A phenylalanine, set near an isoleucine and a cluster of charged side chains, marks the site addressed here on Tai4, a type VI secretion system amidase immunity protein from Burkholderiales. All structures and binding outcomes that follow are predictions, unsupported by any measured affinity.

Target sequence: MRKIGIAVICATFVTSAYADGRPSQSAENTHPLQRFSQRTLLKNWALSACLARIATSPADRADARATAGAYFEFGKQPIESYDAIRTLIGKFVARKYGSKPEIGETPTELNTMKCIDLFYSKELDQLVRKQPRVN

Starting minibinder, 93 residues: MIEEIVEKLKKYLKGFSKEIIREAAEAIIEYLGEEEGEEILKLIIEYLESGKFNEKLSREGYKVILAVEEAEDDPEIAEALEALRKQVVKKAQ

Computed backbone of the complex, before any changes:
Amino acid sequence: MRKIGIAVICATFVTSAYADGRPSQSAENTHPLQRFSQRTLLKNWALSACLARIATSPADRADARATAGAYFEFGKQPIESYDAIRTLIGKFVARKYGSKPEIGETPTELNTMKCIDLFYSKELDQLVRKQPRVN
Amino acid sequence: MIEEIVEKLKKYLKGFSKEIIREAAEAIIEYLGEEEGEEILKLIIEYLESGKFNEKLSREGYKVILAVEEAEDDPEIAEALEALRKQVVKKAQ
């Protein structure tokens, strides 16, 4: 956490504060992620954690893990919500999206699409909605 | 000290040998460095032994254990780390 959280906070502050839409309140001296709803932070964590799970290069995996760490750091939902989402991620990643390969070709599994489908899924929406905003 | 940590963790990781529990604890120490790793392990144990919920400790423990679990190449050690993470989640409920 300390090394990953510090680096992620710094990098996230510089690079992607508004990736998920317009903040509803004026920008004070707060970290941009503090302006996102708890539901948005949890969904973004789910997507980032899924991307880390499917990453094949160490650099992409580290970046996705650092991104997930940033969304976790600003989240306030109970940890059982995150653990339930990890189970759901496993279910989506285990799906078979591959097309029939041509002879001699390795099938393309479309792992990124699995994470996109997770992000928009009813299952994730239900998990996020069961976890009301804390304080 | 690692030996006290292993003995205390054994109560929560009954399905694992002391050797595997030690390796899991040492994986956390290697990930964070000796001082920080021993501190977080003591905090995780304090949380698990507590009679009451502590949101900050539960979140910190979950975060660290998961990060180490995901980095671990040995499946038996990763299973012990997963079991520890599940104990932290169970205590939070």

The binder presents its fourth and fifth helices to the site. Each design is built on and compared with the reference, the best design so far. Substituted residues always belong to the binder, and the partners they contact to the target.

## Design 1

Glu46 to Lys alters a residue with no steady contact, Lys63 to Gln one that rests on Phe72 and pairs with Glu73, and Val89 to Ile one against Ile79, Glu80 and Asp83. The predicted loss is large, and no reliable complex emerges. Lost charge or added bulk could be responsible.

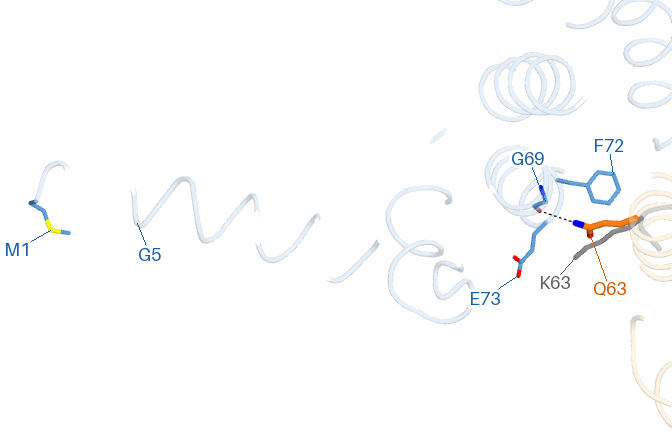
Lys63 to Gln near target Phe72 and Glu73, with the old side chain gray, the new orange and target residues blue. The close-ups each come from a single predicted structure, whose polar contacts are dashed; a bond that most other predictions lack is treated as absent in the text.

## Design 2

Glu55, grazing Lys76, becomes Lys, and Leu66, against Arg86, becomes Ala. Tyr62, which contacts Phe72, Ile79 and Tyr82 and hydrogen-bonds to Asp83, becomes Phe. The design is predicted to bind worse. Phe62 keeps the packing without the hydrogen bonds, Ala66 still meets Arg86, and the binder shifts, its Glu70 trading target Arg65 for Arg53. The smaller side chains may fix its position less well.

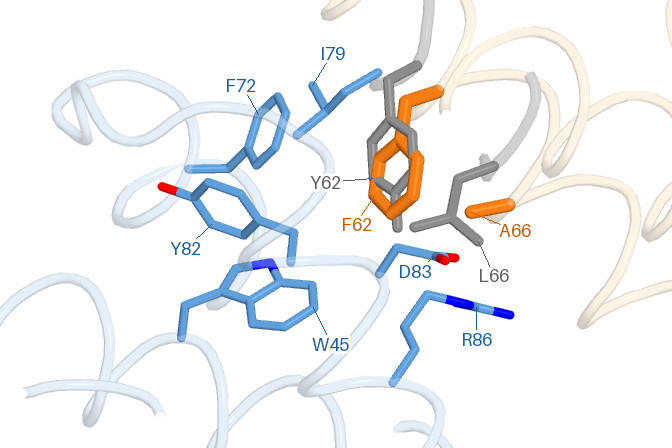
Tyr62 to Phe and Leu66 to Ala among target Phe72, Ile79, Asp83 and Arg86.

## Design 3

Glu69, skimming Arg86, becomes Tyr; Glu70, salt-bridged to Arg65 and Arg86, becomes Pro; and Gln93, against Glu80, becomes Lys. Binding is predicted to be far weaker, with no dependable placement. Proline removes the charge and probably distorts the helix.

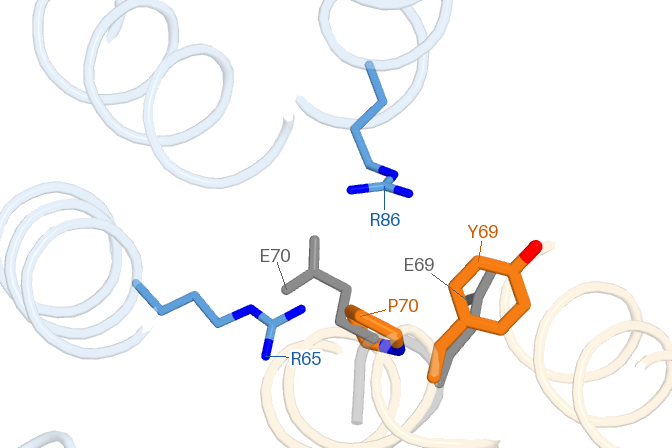
Glu70 to Pro and Glu69 to Tyr near target Arg65 and Arg86, overlaid on the reference pose.

## Design 4

Glu36 to Gln lies off the interface, and Ser58 to Asn just within reach of Ile79. Lys63 to Glu and Arg85 to Lys alter the partners of Glu73 and Asp83, respectively. Together they are predicted to impair binding severely, leaving the pose uncertain. Repulsion between the new glutamate and target Glu73 may contribute.

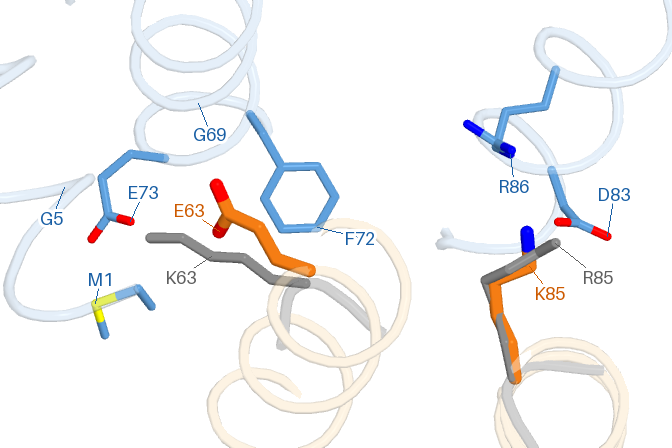
Lys63 to Glu and Arg85 to Lys near target Glu73 and Asp83, overlaid on the reference pose.

## Design 5

Tyr62 to Gln replaces the ring lying among Phe72, Ile79, Tyr82 and Asp83, alongside Glu60 to Asp, outside the contacts, and Glu69 to Tyr, near Arg86. A large predicted loss follows, without a credible complex. Glutamine probably cannot cover this largely nonpolar patch as a ring does.

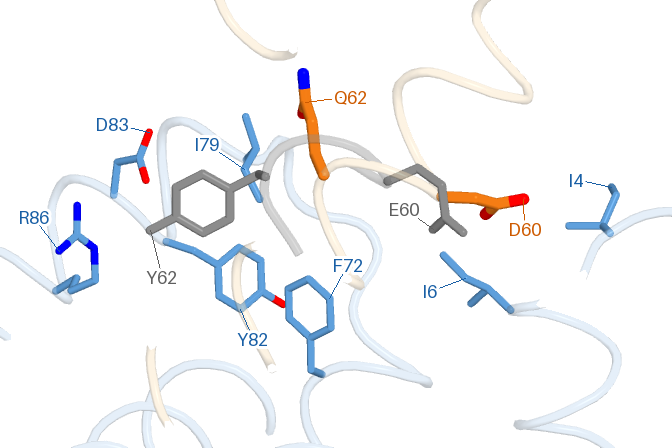
Tyr62 to Gln and Glu60 to Asp, with target Phe72, Ile79, Tyr82 and Asp83.

## Design 6

Glu70 to Arg changes the partner of Arg65 and Arg86. Val89 to Leu and Ala92 to His enlarge neighbours of Ile79, while Leu32 to Pro affects no steady contact. The design is predicted to bind far worse and finds no settled position. Arginine facing arginines should repel, and proline may damage the second helix.

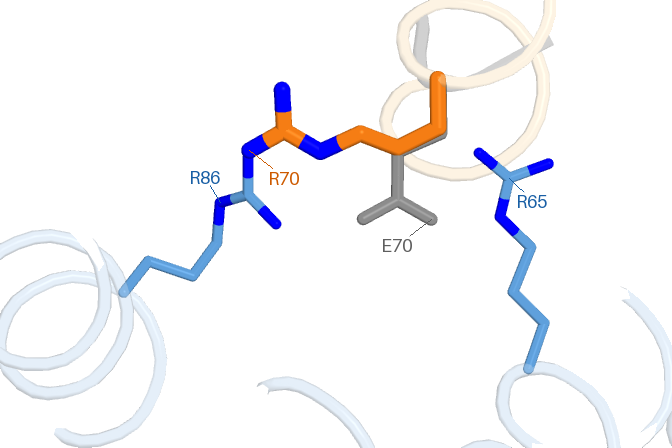
Glu70 to Arg beside target Arg65 and Arg86, overlaid on the reference pose.

## Design 7

Tyr31, without a steady partner, becomes Phe; Lys63, on Phe72 and Glu73, becomes Arg; and Ala92, on Ile79, becomes Thr. These substitutions are predicted to impair binding. The pose shifts: Arg63 keeps Phe72 but loses the salt bridge, while Thr92 adds a hydrogen bond to Glu80. The contacts do not single out a cause.

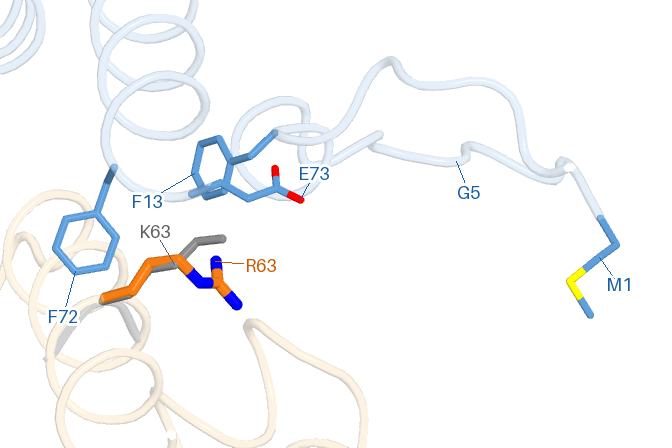
Lys63 to Arg beside target Phe72 and Glu73.

## Design 8

Lys63 to Ala shortens the side chain reaching Phe72 and Glu73. It comes with Glu36 to Gln and Glu60 to Asp, neither in steady contact, and Glu69 to Met, bordering Arg86. Predicted binding falls sharply, and the arrangement is unresolved. Alanine may leave Phe72 partly uncovered.

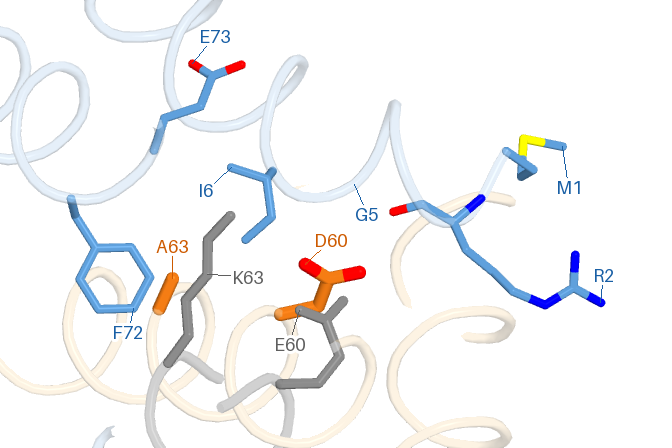
Lys63 to Ala and Glu60 to Asp, with target Phe72 and Glu73.

## Design 9

Arg59, which hydrogen-bonds to the backbone of Phe72, Gly75 and Gln77, becomes Asn, and Tyr62, on the Phe72 and Ile79 patch, becomes Val. Glu36 to Tyr, off the interface, and Glu55 to Tyr, near Lys76, accompany them. The result is a large predicted loss with no trustworthy pose. Asparagine and valine probably lack the reach of the residues they replace.

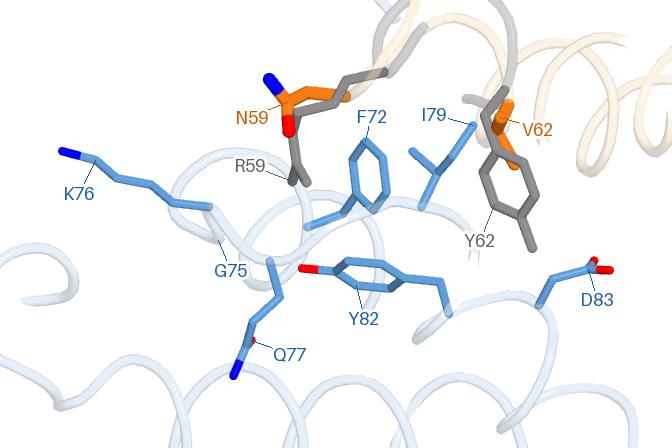
Arg59 to Asn and Tyr62 to Val near target Phe72, Gly75, Gln77 and Ile79, overlaid on the reference pose.

## Design 10

Lys63 to Ile alters the contact with Phe72 and Glu73, Leu66 to Tyr that with Arg86, and Glu70 to Lys the bridges to Arg65 and Arg86; Glu60 to Gln affects no steady contact. The binder is predicted to bind much more weakly, its placement unclear. A positive charge at position 70 again seems a poor match.

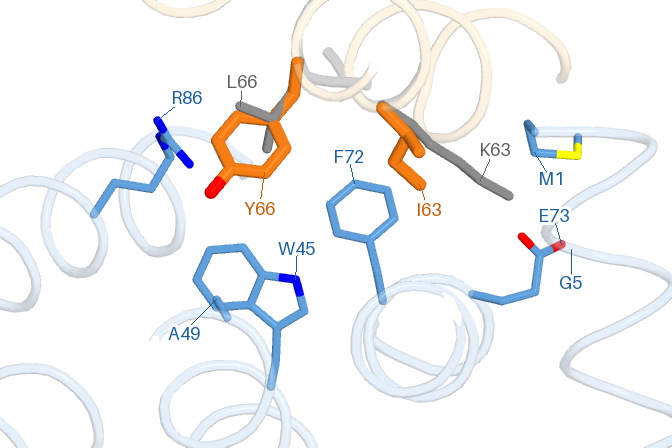
Lys63 to Ile and Leu66 to Tyr near target Phe72, Glu73 and Arg86, overlaid on the reference pose.

## Design 11

Arg59 to Phe replaces the donor to the target backbone, and Glu70 to Tyr the partner of Arg65 and Arg86. Val89 to His and Ala92 to Ile both adjoin Ile79. The predicted loss is severe, and no convincing complex forms. Phe cannot supply the hydrogen bonds, nor Tyr the charge, which may explain it.

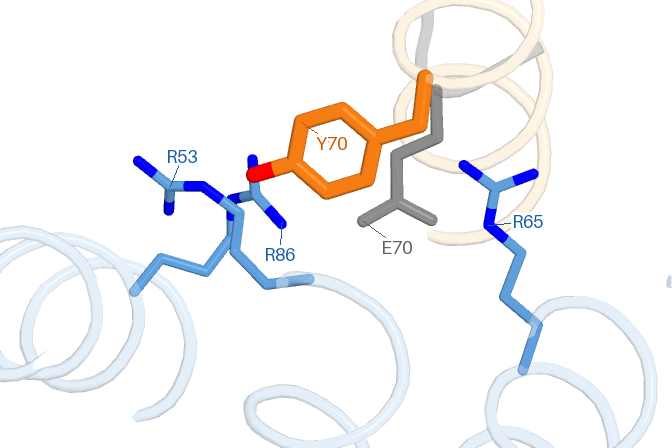
Glu70 to Tyr near target Arg53, Arg65 and Arg86, overlaid on the reference pose.

## Design 12

Arg85, paired with Asp83 but close to the like-charged Arg86, becomes Val. Ala92 on Ile79 and Gln93 on Glu80 both become Lys. Binding is predicted to be far worse, with the pose undetermined. Losing the salt bridge, or crowding Ile79 with lysine, may outweigh any relief of repulsion.

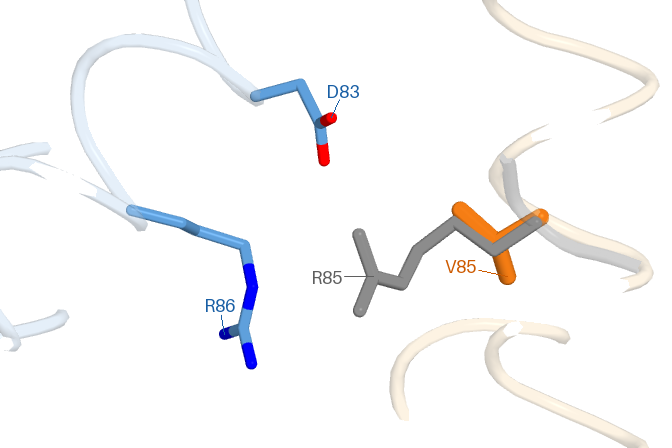
Arg85 to Val beside target Asp83 and Arg86, overlaid on the reference pose.

## Design 13

Phe53, without a steady contact, becomes Lys; Glu55, grazing Lys76, becomes Phe; and Ala71, grazing Arg65, becomes Glu. This design is predicted to bind better and becomes the reference. Phe55 lies along Lys76, Gln77 and Pro78, and Glu71 forms a salt bridge with Arg65. Binder Ser58, Arg59 and Glu70 gain packing against Ile79, Tyr82 and Arg65, respectively. The interface seems to be extended at both ends of the helix, though the substitutions' shares cannot be separated.

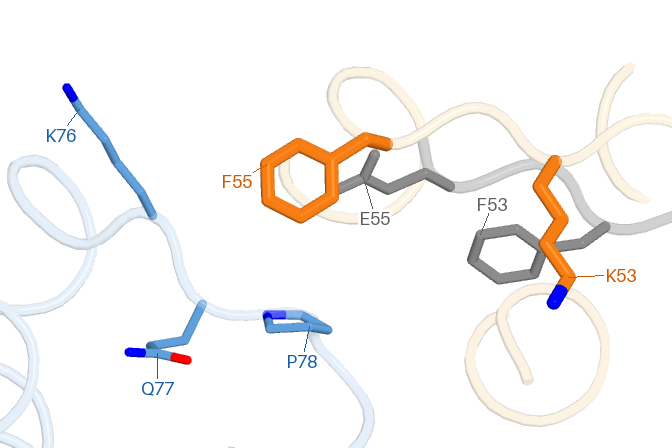
Glu55 to Phe and Phe53 to Lys, with target Lys76, Gln77 and Pro78.

## Design 14

Ser58, now against Ile79, becomes Asp; Ala67, with no steady partner, becomes Arg; and Lys86, bridged to Asp83, becomes Gln. They are predicted to impair binding greatly, and the pose becomes unreliable. A carboxylate beside isoleucine is probably costly, as may be the lost ion pair.

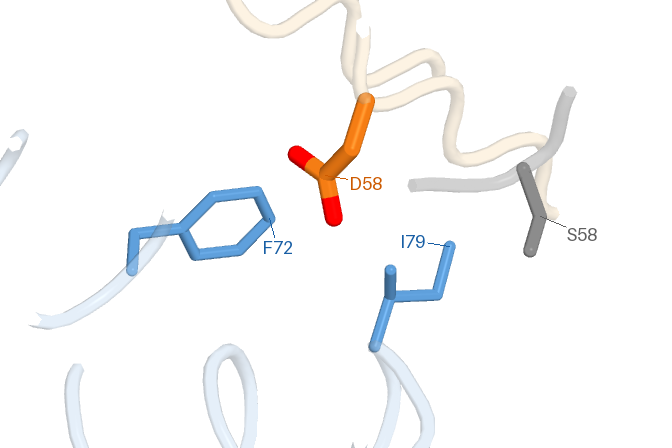
Ser58 to Asp near target Phe72 and Ile79, overlaid on the reference pose.

## Design 15

Ala27 to Val and Glu72 to Val change residues that only brush Arg2, while Gly61 to Leu and Asp73 to Glu involve no steady contact. A predicted gain makes this the reference. None of the new residues steadily touches the target, and binder Tyr62 and Lys63 lose their side-chain bonds to target Asp83 and Glu73. The contacts do not explain the gain; replacing glycine may stabilize the fourth helix.

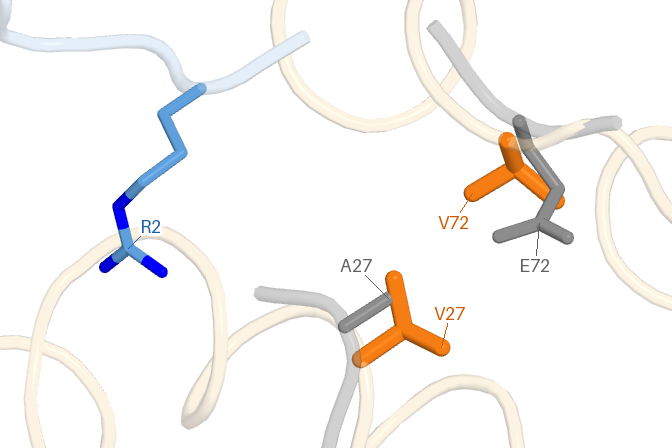
Glu72 to Val and Ala27 to Val, with target Arg2.

## Design 16

Arg59, still bonded to the backbone of Phe72, Gly75 and Gln77, becomes Phe. Glu69 to Gln and Val88 to Met alter marginal contacts with Arg86 and Ile79, respectively. The design is predicted to bind far more weakly, with no well-defined complex. Loss of the arginine's hydrogen bonds is the likeliest cause.

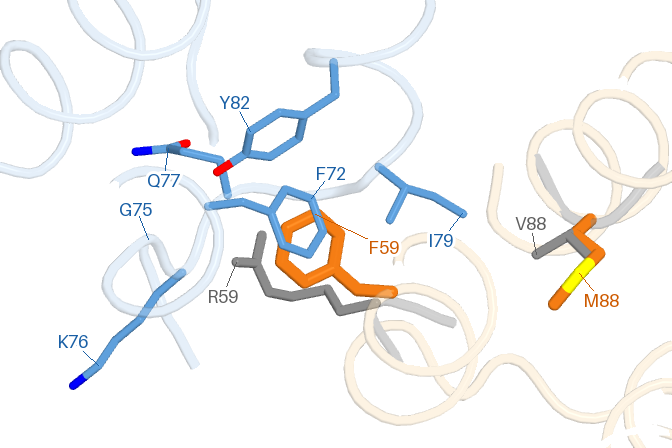
Arg59 to Phe and Val88 to Met near target Phe72, Gly75, Gln77 and Ile79, overlaid on the reference pose.

## The resulting design

Design 15, which retains the substitutions of design 13, is the best overall. It is predicted to bind far better than the start, with a confidently modelled interface.

Final sequence: MIEEIVEKLKKYLKGFSKEIIREAAEVIIEYLGEEEGEEILKLIIEYLESGKKNFKLSRELYKVILAVEEEVEDPEIAEALEALRKQVVKKAQ

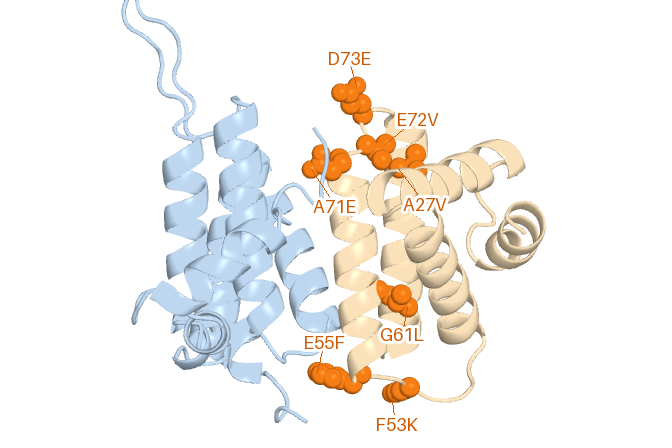
The final complex, with the target pale blue, the binder pale orange and side chains that differ from the start as orange spheres.

Because substitutions always came in groups, preferences at single positions are inferences. The predictions favor a binder with arginine at 59, bonding to the target backbone at Phe72, Gly75 and Gln77, and tyrosine at 62, covering Phe72, Ile79 and Tyr82. Lysine at 63 and leucine at 66 rest on target Phe72 and Arg86. Phenylalanine at 55 suits the target's Lys76 to Pro78 loop, and compact residues at 58, 89 and 92 fit around its Ile79. Charges should be complementary, with glutamates at 70 and 71 facing target Arg65, the former also Arg86, and basic residues at 85 and 86 facing target Asp83.

The predictions disfavor replacing binder Arg59, removing the ring at 62, putting a positive charge at 70, introducing proline into helices, and placing bulk or charge against target Ile79.